The target is an HTH GntR-type domain-containing protein from Actinomycetes, a member of a widespread family of bacterial transcriptional regulators. Its site is a largely helical surface, nonpolar in the middle and charged at the edges, and the binder is a three-helix miniprotein of 74 residues.

Target sequence: MLSQSVATALRQEMSAGNFQPGEQLSEVKVAEQFGCSRNTLREAFTTLAAERLVERIPHRGVFIATPDAAYIRDLFAARAAIEPAAARWGAFADAPSLISLASSAFECARRNKHQEVSSINQRFHQALVAGLGSATLDEQMSNLLARMRLTFLLVIPRYPQLHAEHIQDNVAVATLIADGKREEATTHLRDSLLETCDTILSFTD

Starting binder sequence: MDEYEVKVYFKVLLNSARVILRFIKDKADKEEVRRLLKILKDAEDNADKEDAFDIALEAQKELLKLAEKVRAEQ

Computed backbone of the complex, before any changes:
């Protein structure tokens, strides 16, 4: 299995919430899971470390990243540069589909399926950025959303209302886009990102 | 969902339903559109009732199904 395929699979597992921030990765277990050599796995870890999804600590091993304040600020700075541009200039041929995607989280939230709410949030923001029609930005957004999942795993136990705030914001943005109110959607999304960043930072030491 | 979550969701839900209706009102079955409009109006008029959110949520789900059906028929 090629190292890029292993990195992609691990990134997908992180985006699904299957790893906790700070968790140590076992080279033996991960190599067995993906049927790859130790060298292939170490190359994959190098890629994931450059993407800030894992941390390689000399003589200690490889750990899932633990978002700190600087990590979170950088993540939201990147999101604030990309996502409002999608709200402003993205092409959305079927705008009710964005409302449907964002709204699907209501049932999951009602059933306390927090991991599914997080996954729907990620799918919404990925779909939003996809409106820009850039494969490059799609790839970068996928990386940012994996980082966002690690951040959520840290914060949600301490601030479960974050789910409600995300669902509300996503539906509001999708609705403004569908209504042709692109400037309002842009402003709402930017303000929501900045407010969310401040809120999350208030739970970090 | 707690009371805070219900209040936050209700206004957004109603507004999204209104926008979905604009996309479909001339293309979907008129009796279904009128029924769902009445349900949303009643939920909005009784917004402080305990079941208003659930009523609006079910109406929004039906509107989204109608929007999907309209899209598929085009």
């Amino acid at each position: 299995m090629l190292s890029q395929s292993v990195a992609t699979a691990l990134r997908q597992e992180m985006s699904a919430g299957n790893f906790q921030p700070g968790e140590q990765l076992s080279e033996v277990k991960v190599a067995e899971q993906f049927g790859c050599s130790r060298n292939t796995l170490r190359e994959a870890f190098t890629t994931l470390a450059a993407e800030r999804l894992v941390e390689r600590i000399p003589h200690r091993g490889v750990f899932i990243a633990t978002p700190d304040a600087a990590y979170i600020r950088d993540l939201f700075a990147a999101r604030a540069a990309i996502e409002p541009a999608a709200a402003r200039w993205g092409a959305f041929a079927d705008a009710p589909s964005l409302i449907s995607l964002a709204s699907s989280a209501f049932e999951c939230a009602r059933r306390n399926k927090h991991q599914e709410v997080s996954s729907i949030n990620q799918r919404f923001h990925q779909a939003l950025v996809a409106g820009l029609g850039s494969a490059t930005l799609d790839e970068q957004m996928s990386n940012l959303l994996a980082r966002m999942r690690l951040t959520f795993l840290l914060v949600i136990p301490r601030y479960p209302q974050l789910h409600a705030e995300h669902i509300q914001d996503n539906v509001a943005v999708a609705t403004l886009i569908a209504d042709g109110k692109r400037e309002e959607a842009t402003t709402h999304l930017r303000d929501s990102l900045l407010e969310t960043c401040d809120t999350i930072l208030s739970f970090t030491d | 969902m707690d009371e805070y979550e219900v209040k936050v969701y209700f206004k957004v839900l109603l507004n999204s339903a209104r926008v979905i209706l604009r996309f479909i009102k001339d293309k979907a079955d008129k009796e279904e559109v009128r029924r769902l409009l009445k349900i949303l109006k009643d939920a909005e008029d009784n917004a402080d009732k305990e079941d208003a959110f659930d009523i609006a949520l079910e109406a929004q789900k039906e509107l989204l199904k109608l929007a999907e059906k309209v899209r598929a028929e085009q």

At the start, the binder's first helix lies along target residues Phe106, Ala164, Gln168, Val171 and Thr175. Its third helix also reaches Phe106 and forms salt bridges with the target's Asp94, Glu107 and Arg110. Every structure and every change in binding described here is computed rather than measured.

Round 1 makes F23K/L57E, and the binder is predicted to bind far worse than the starting design. Binder residues Phe23 and Leu57 originally rest against the target's Pro96 and Phe106, respectively, whereas the variant cannot be placed reliably. Burying charge against these nonpolar rings is probably costly, though either substitution could be responsible.

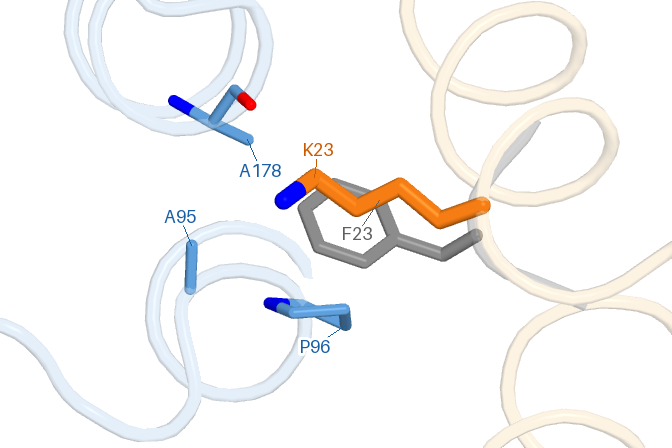
F23K laid onto the earlier pose, with the old side chain gray, the new one orange, and target residues Ala95, Pro96 and Ala178 blue. These views use one predicted model apiece and draw its polar contacts as dashes; the discussion ignores those that don't recur across predictions.

The S16W variant of round 2 is dropped, with far worse predicted binding. Ser16, midway along the binder's first helix, sits against the target's Thr175. With tryptophan there, no dependable binding mode emerges, which suggests that the space between the helices is too narrow for an indole ring.

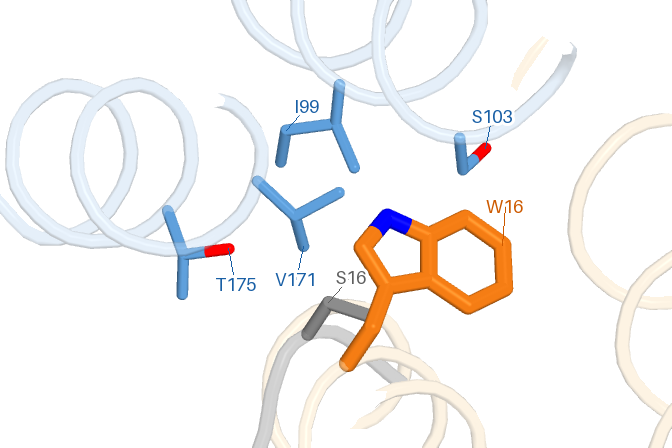
S16W beside target residues Ile99, Ser103, Val171 and Thr175.

With S16W/Q60T in place in round 3, the modelled binder falls far short of the starting design. Besides enlarging the residue facing the target's Thr175, this replaces the binder glutamine that hydrogen-bonds to the target's Ser103. The new arrangement is uncertain, and since S16W is damaging alone, little can be concluded about Q60T.

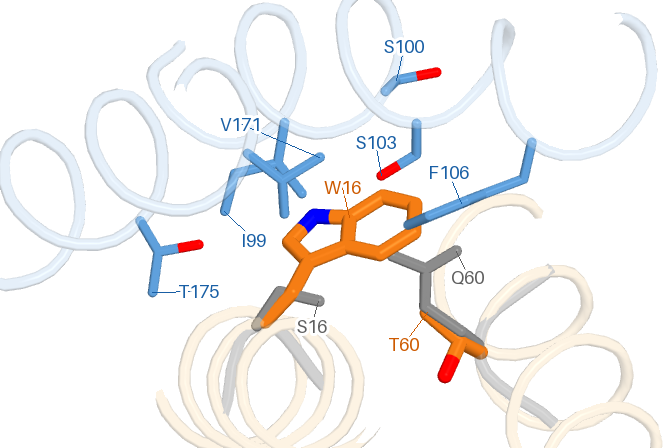
S16W/Q60T laid onto the earlier pose, near target residues Ile99, Ser103, Phe106 and Thr175.

If Y9V/L13K is made, as in round 4, the binder is expected to bind far worse. Its Tyr9 spans the target's Phe106, Ala164 and Ile167, and its Leu13 also meets Phe106. The variant finds no convincing position. Shortening one side chain and charging the other plausibly spoils the same hydrophobic patch.

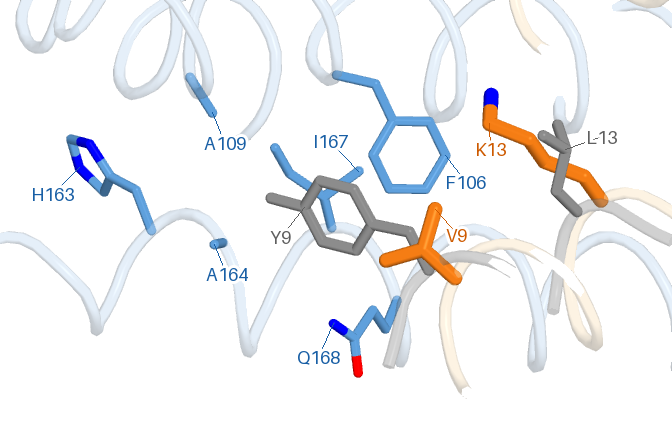
Y9V/L13K with target residues Phe106, Ala109, Ala164 and Ile167.

Round 5's Y9N/R71F variant is set aside because it is predicted to bind worse. The binder's Asn9 keeps the target's Phe106 but loses Ala164 and Ile167, and its Glu5 also leaves Ala164. At binder position 71, phenylalanine touches the target's Asp94 and Pro96 but gives up arginine's salt bridge to Asp94. Losses at either end of the interface could matter.

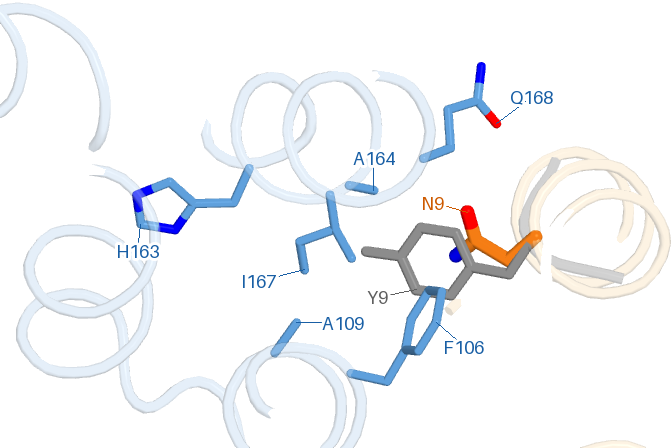
Y9N among target residues Phe106, His163, Ala164 and Ile167.

With E5L/V12A in round 6, the binder is predicted to outbind the starting design. The partners stay the same: binder position 5 meets the target's Ala164, and position 12 its Gln168 and Val171. Leucine may suit alanine's methyl group better than a carboxylate does, and the smaller Ala12 may let the helices settle together. Their effects are not separated, and both pass into the best design so far.

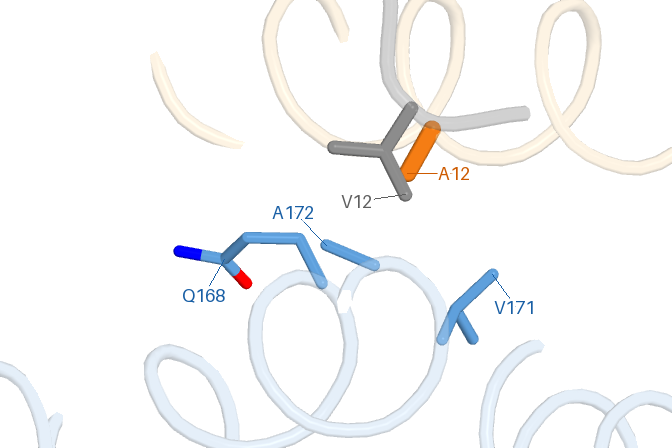
V12A facing target residues Gln168, Val171 and Ala172.

If L5I/L13F is added in round 7, computed binding becomes far worse. The binder's Ile5 only grazes the target's Ala164, and its Phe13 has no lasting partner where leucine had the target's Phe106. Binder residues Tyr9 and Ala12 also part from the target's Ile167 and Gln168, respectively. Both substitutions preserve hydrophobicity, so shape is the likelier problem.

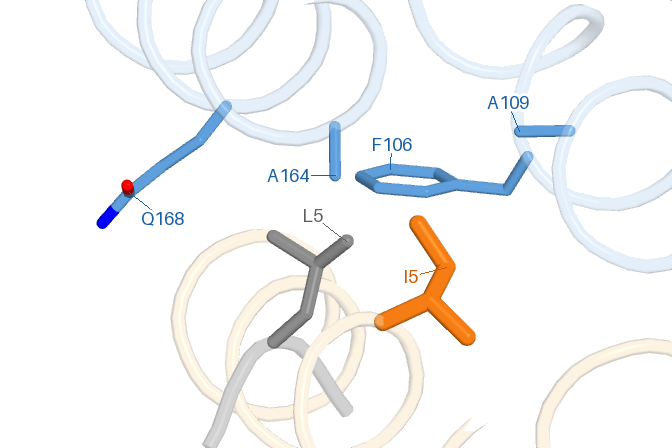
L5I with target residues Phe106, Ala109, Ala164 and Gln168.

The L37E variant of round 8 brings no real predicted gain or loss and is not kept. Position 37 lies on the binder's second helix, where neither side chain steadily engages the target. Contacts shuffle elsewhere, with the binder's Met1 reaching the target's Phe106 as its Leu13 leaves that ring, to little apparent effect.

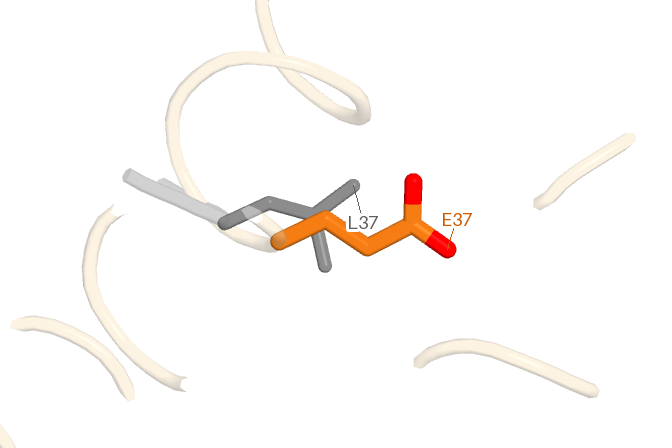
L37E on the binder, with no target residue close enough to be drawn.

Carrying Y9T/A12D in round 9, the binder is expected to underperform the best design so far. Its Tyr9 touches the target's Phe106, Ala109, Ala164, Ile167 and Gln168 and hydrogen-bonds to the Ala164 backbone; threonine retains only Phe106. The binder's Asp12 keeps Gln168 but exchanges the target's Val171 for Phe106. Lost packing and a carboxylate beside an aromatic ring are both plausible costs.

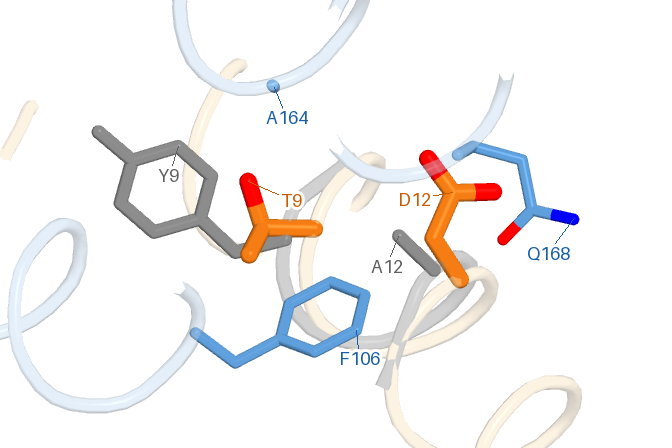
Y9T/A12D, with the old binder laid onto the new pose, near target residues Phe106, Ala164 and Gln168.

When Y9Q/L13F is made in round 10, predicted binding is far worse. The binder's Gln9 preserves the backbone hydrogen bond to the target's Ala164 and adds one to Gln168, but loses Ala109 and Ile167. The binder's Phe13 does reach the target's Phe106 this time, while its Ala12 and Leu57 lose Val171 and Phe106, respectively. Extra hydrogen bonding apparently cannot offset the disturbed nonpolar fit.

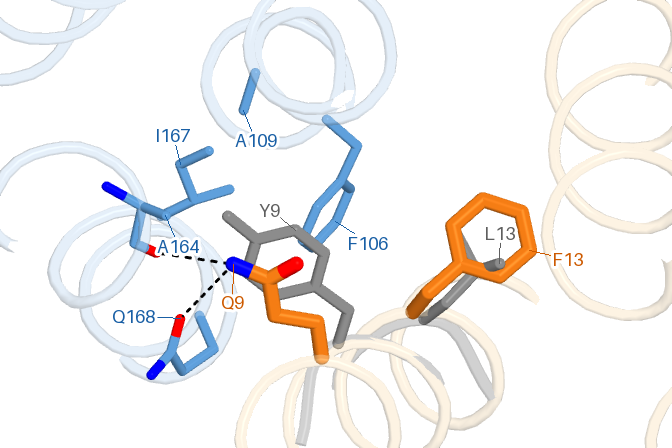
Y9Q/L13F beside target residues Phe106, Ala164, Ile167 and Gln168.

The F23R variant of round 11 is a keeper, predicted to bind better. Near the end of the binder's first helix, arginine maintains phenylalanine's contacts with the target's Pro96 and Ala178 and adds a hydrogen bond to the Ala178 backbone. Its aliphatic stem and polar tip seem to suit this edge of the site. Although the binder's Leu57 slips off the target's Phe106, this becomes the best design so far.

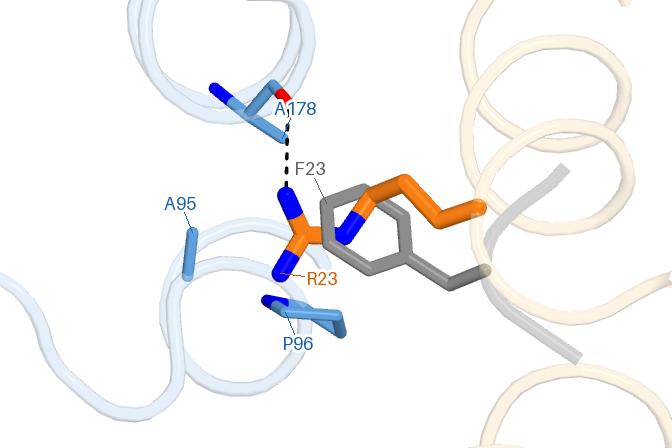
F23R next to target residues Ala95, Pro96 and Ala178.

With Y9F/S16A in round 12, the modelled binder lags far behind the best design so far. Each substitution removes a hydroxyl: one from the binder's Tyr9, which hydrogen-bonds to the target's Ala164 backbone, and one from its Ser16, which lies against the target's Ile99 and Thr175. No trustworthy complex results. At least one hydroxyl seems important, but the pair does not reveal which.

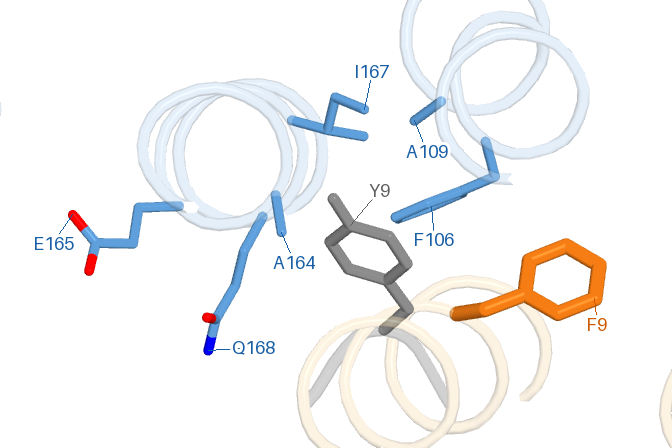
Y9F with target residues Phe106, Ala109, Ala164 and Ile167.

If V8T is made, as in round 13, the binder is expected to bind worse. Its Val8 leans on the target's Gln168, which threonine scarcely reaches. Elsewhere, binder Leu13 loses target Phe106 while binder Leu64 gains target Ile99. Valine and threonine are similar in shape, so the exchange of a methyl for a hydroxyl is the probable cause.

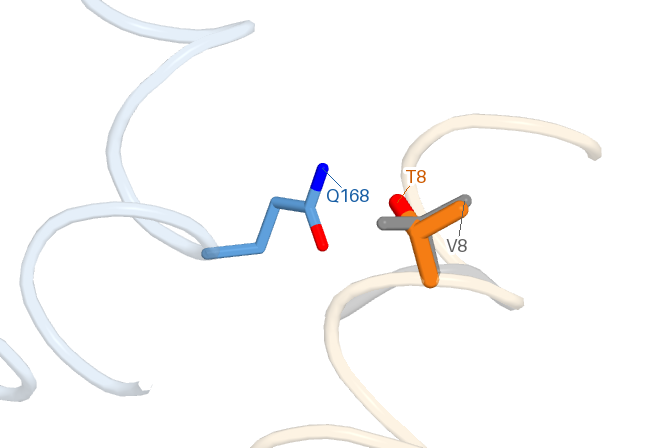
V8T opposite target residue Gln168.

Round 14's D54E/L64Y variant is discarded, its computed binding far worse. On the binder's third helix, Asp54 pairs with the target's Arg110 close to the like-charged Glu107, and Leu64 fits against the target's Pro96 and Ser100. The variant's placement is unresolved. A longer acid might upset the charge pairing, or tyrosine might crowd the neighbouring helix.

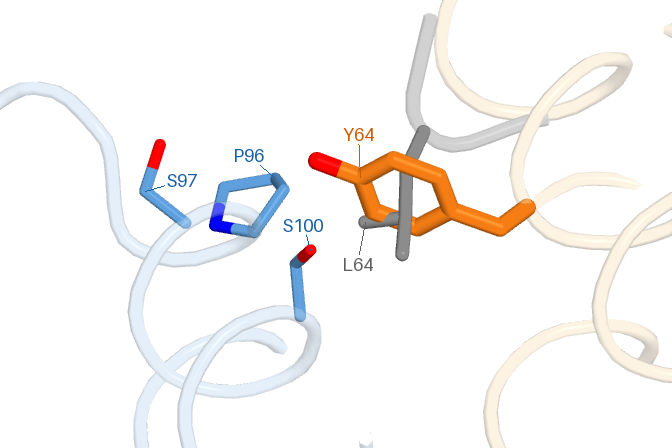
L64Y near target residues Pro96, Ser97 and Ser100.

With L5M/R71Y in place in round 15, the binder is predicted to outbind the best design so far, and both substitutions are carried forward. Binder position 5 moves from the target's Glu165, its latest partner, to Pro160 and Gln161. Position 71 leaves the target's Asp94 for Pro96, Ala178 and Asp179, with tyrosine hydrogen-bonding to Asp179.

The whole binder shifts. Its Met1 backbone and Tyr4 gain hydrogen bonds to the target's Asn112 and Gln161, respectively, while its Val8 leaves Gln168 and its Tyr9 gives up Phe106 and the Ala164 hydrogen bond. Better anchoring at both ends may outweigh these losses, though neither substitution can take sole credit.

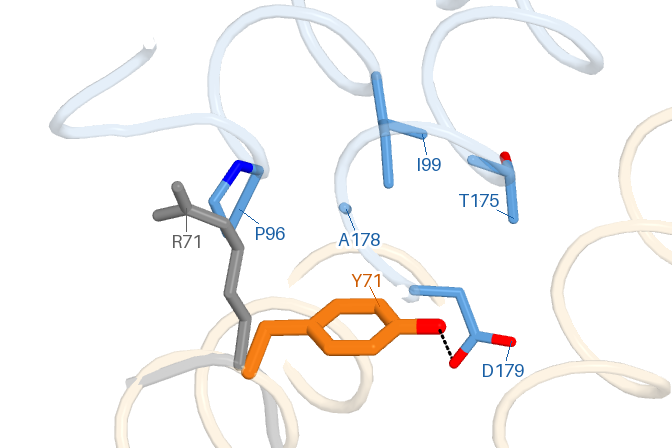
R71Y, with the old binder laid onto the new pose, near target residues Pro96, Ala178 and Asp179.

If L57I is made in round 16, the binder is predicted to bind about equally well, so leucine stays. Isoleucine keeps the target's Glu107 and Arg110 but loses Phe106, while the binder's Ala12 picks up the target's Ala164. This position seems to tolerate a modest change of nonpolar shape.

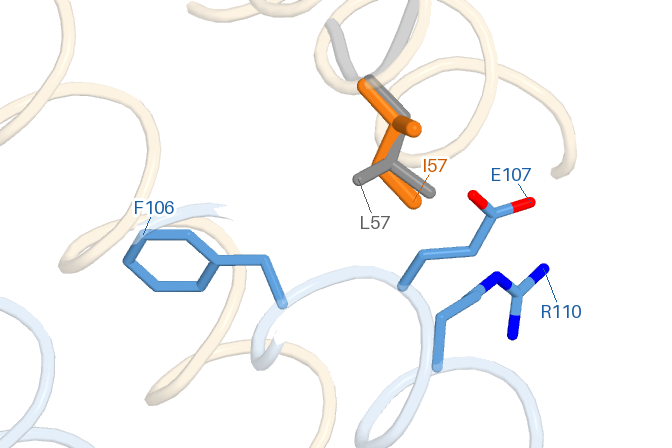
L57I beside target residues Phe106, Glu107 and Arg110.

The L57R/E68V variant of round 17 is dropped, with far worse predicted binding. The binder's Arg57 abandons the target's Phe106 and Arg110 for a salt bridge with Glu107 and a hydrogen bond to the Ser103 backbone, and its Leu64 loses Ser103. Valine at binder position 68 touches the target's Pro96 just as glutamate did. Given the new polar bonds, the contacts do not readily explain so large a loss.

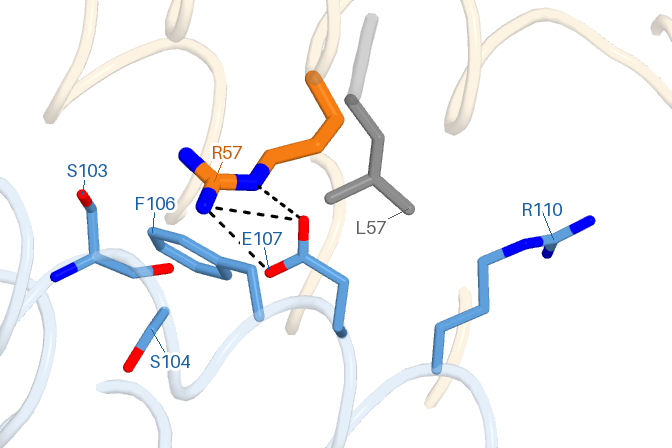
L57R among target residues Ser103, Phe106, Glu107 and Arg110.

The best design overall is that of round 15, which differs from the start by E5M/V12A/F23R/R71Y. It is predicted to bind far better than the start, and its interface is modelled with confidence.

Final binder sequence: MDEYMVKVYFKALLNSARVILRRIKDKADKEEVRRLLKILKDAEDNADKEDAFDIALEAQKELLKLAEKVYAEQ

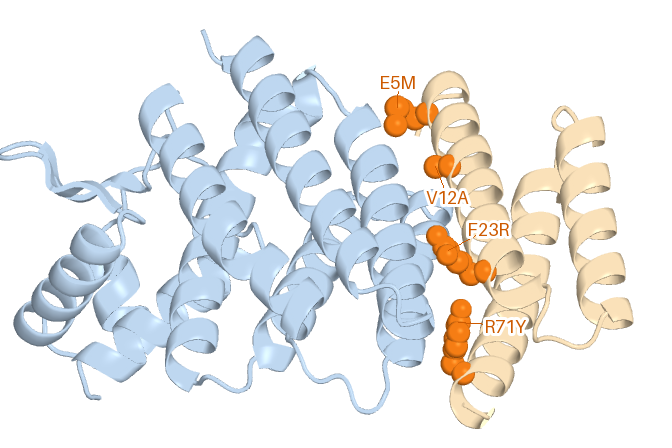
The final complex, with the target pale blue, the binder pale orange and the side chains that differ from the start as orange spheres.

For this target, the predictions favor a closely fitted first helix over the target's Phe106, Ile167 and Val171. On the binder, that means tyrosine at 9, leucine at 13, valine at 8, and small residues at 12 and 16, here alanine and serine. Every variant replacing Tyr9 or Leu13 fares worse, although neither is changed alone. On the third helix, leucine or isoleucine serves at 57, and the best design retains Leu64 and the salt bridges from Asp54 and Lys61 to the target's Arg110 and Glu107.

Toward the edges, the predictions favor a nonpolar residue at binder position 5 and side chains that combine packing with polar bonding at 23 and 71. In the final complex, Arg23 pairs with the target's Asp179 and Glu184, and Tyr71 covers its Pro96 while bonding to Asp179. They argue against great bulk at 16 and a polar group at 8 and, less directly because the substitutions come in pairs, against charge at 12, 13 or 57 and larger rings at 13 or 64.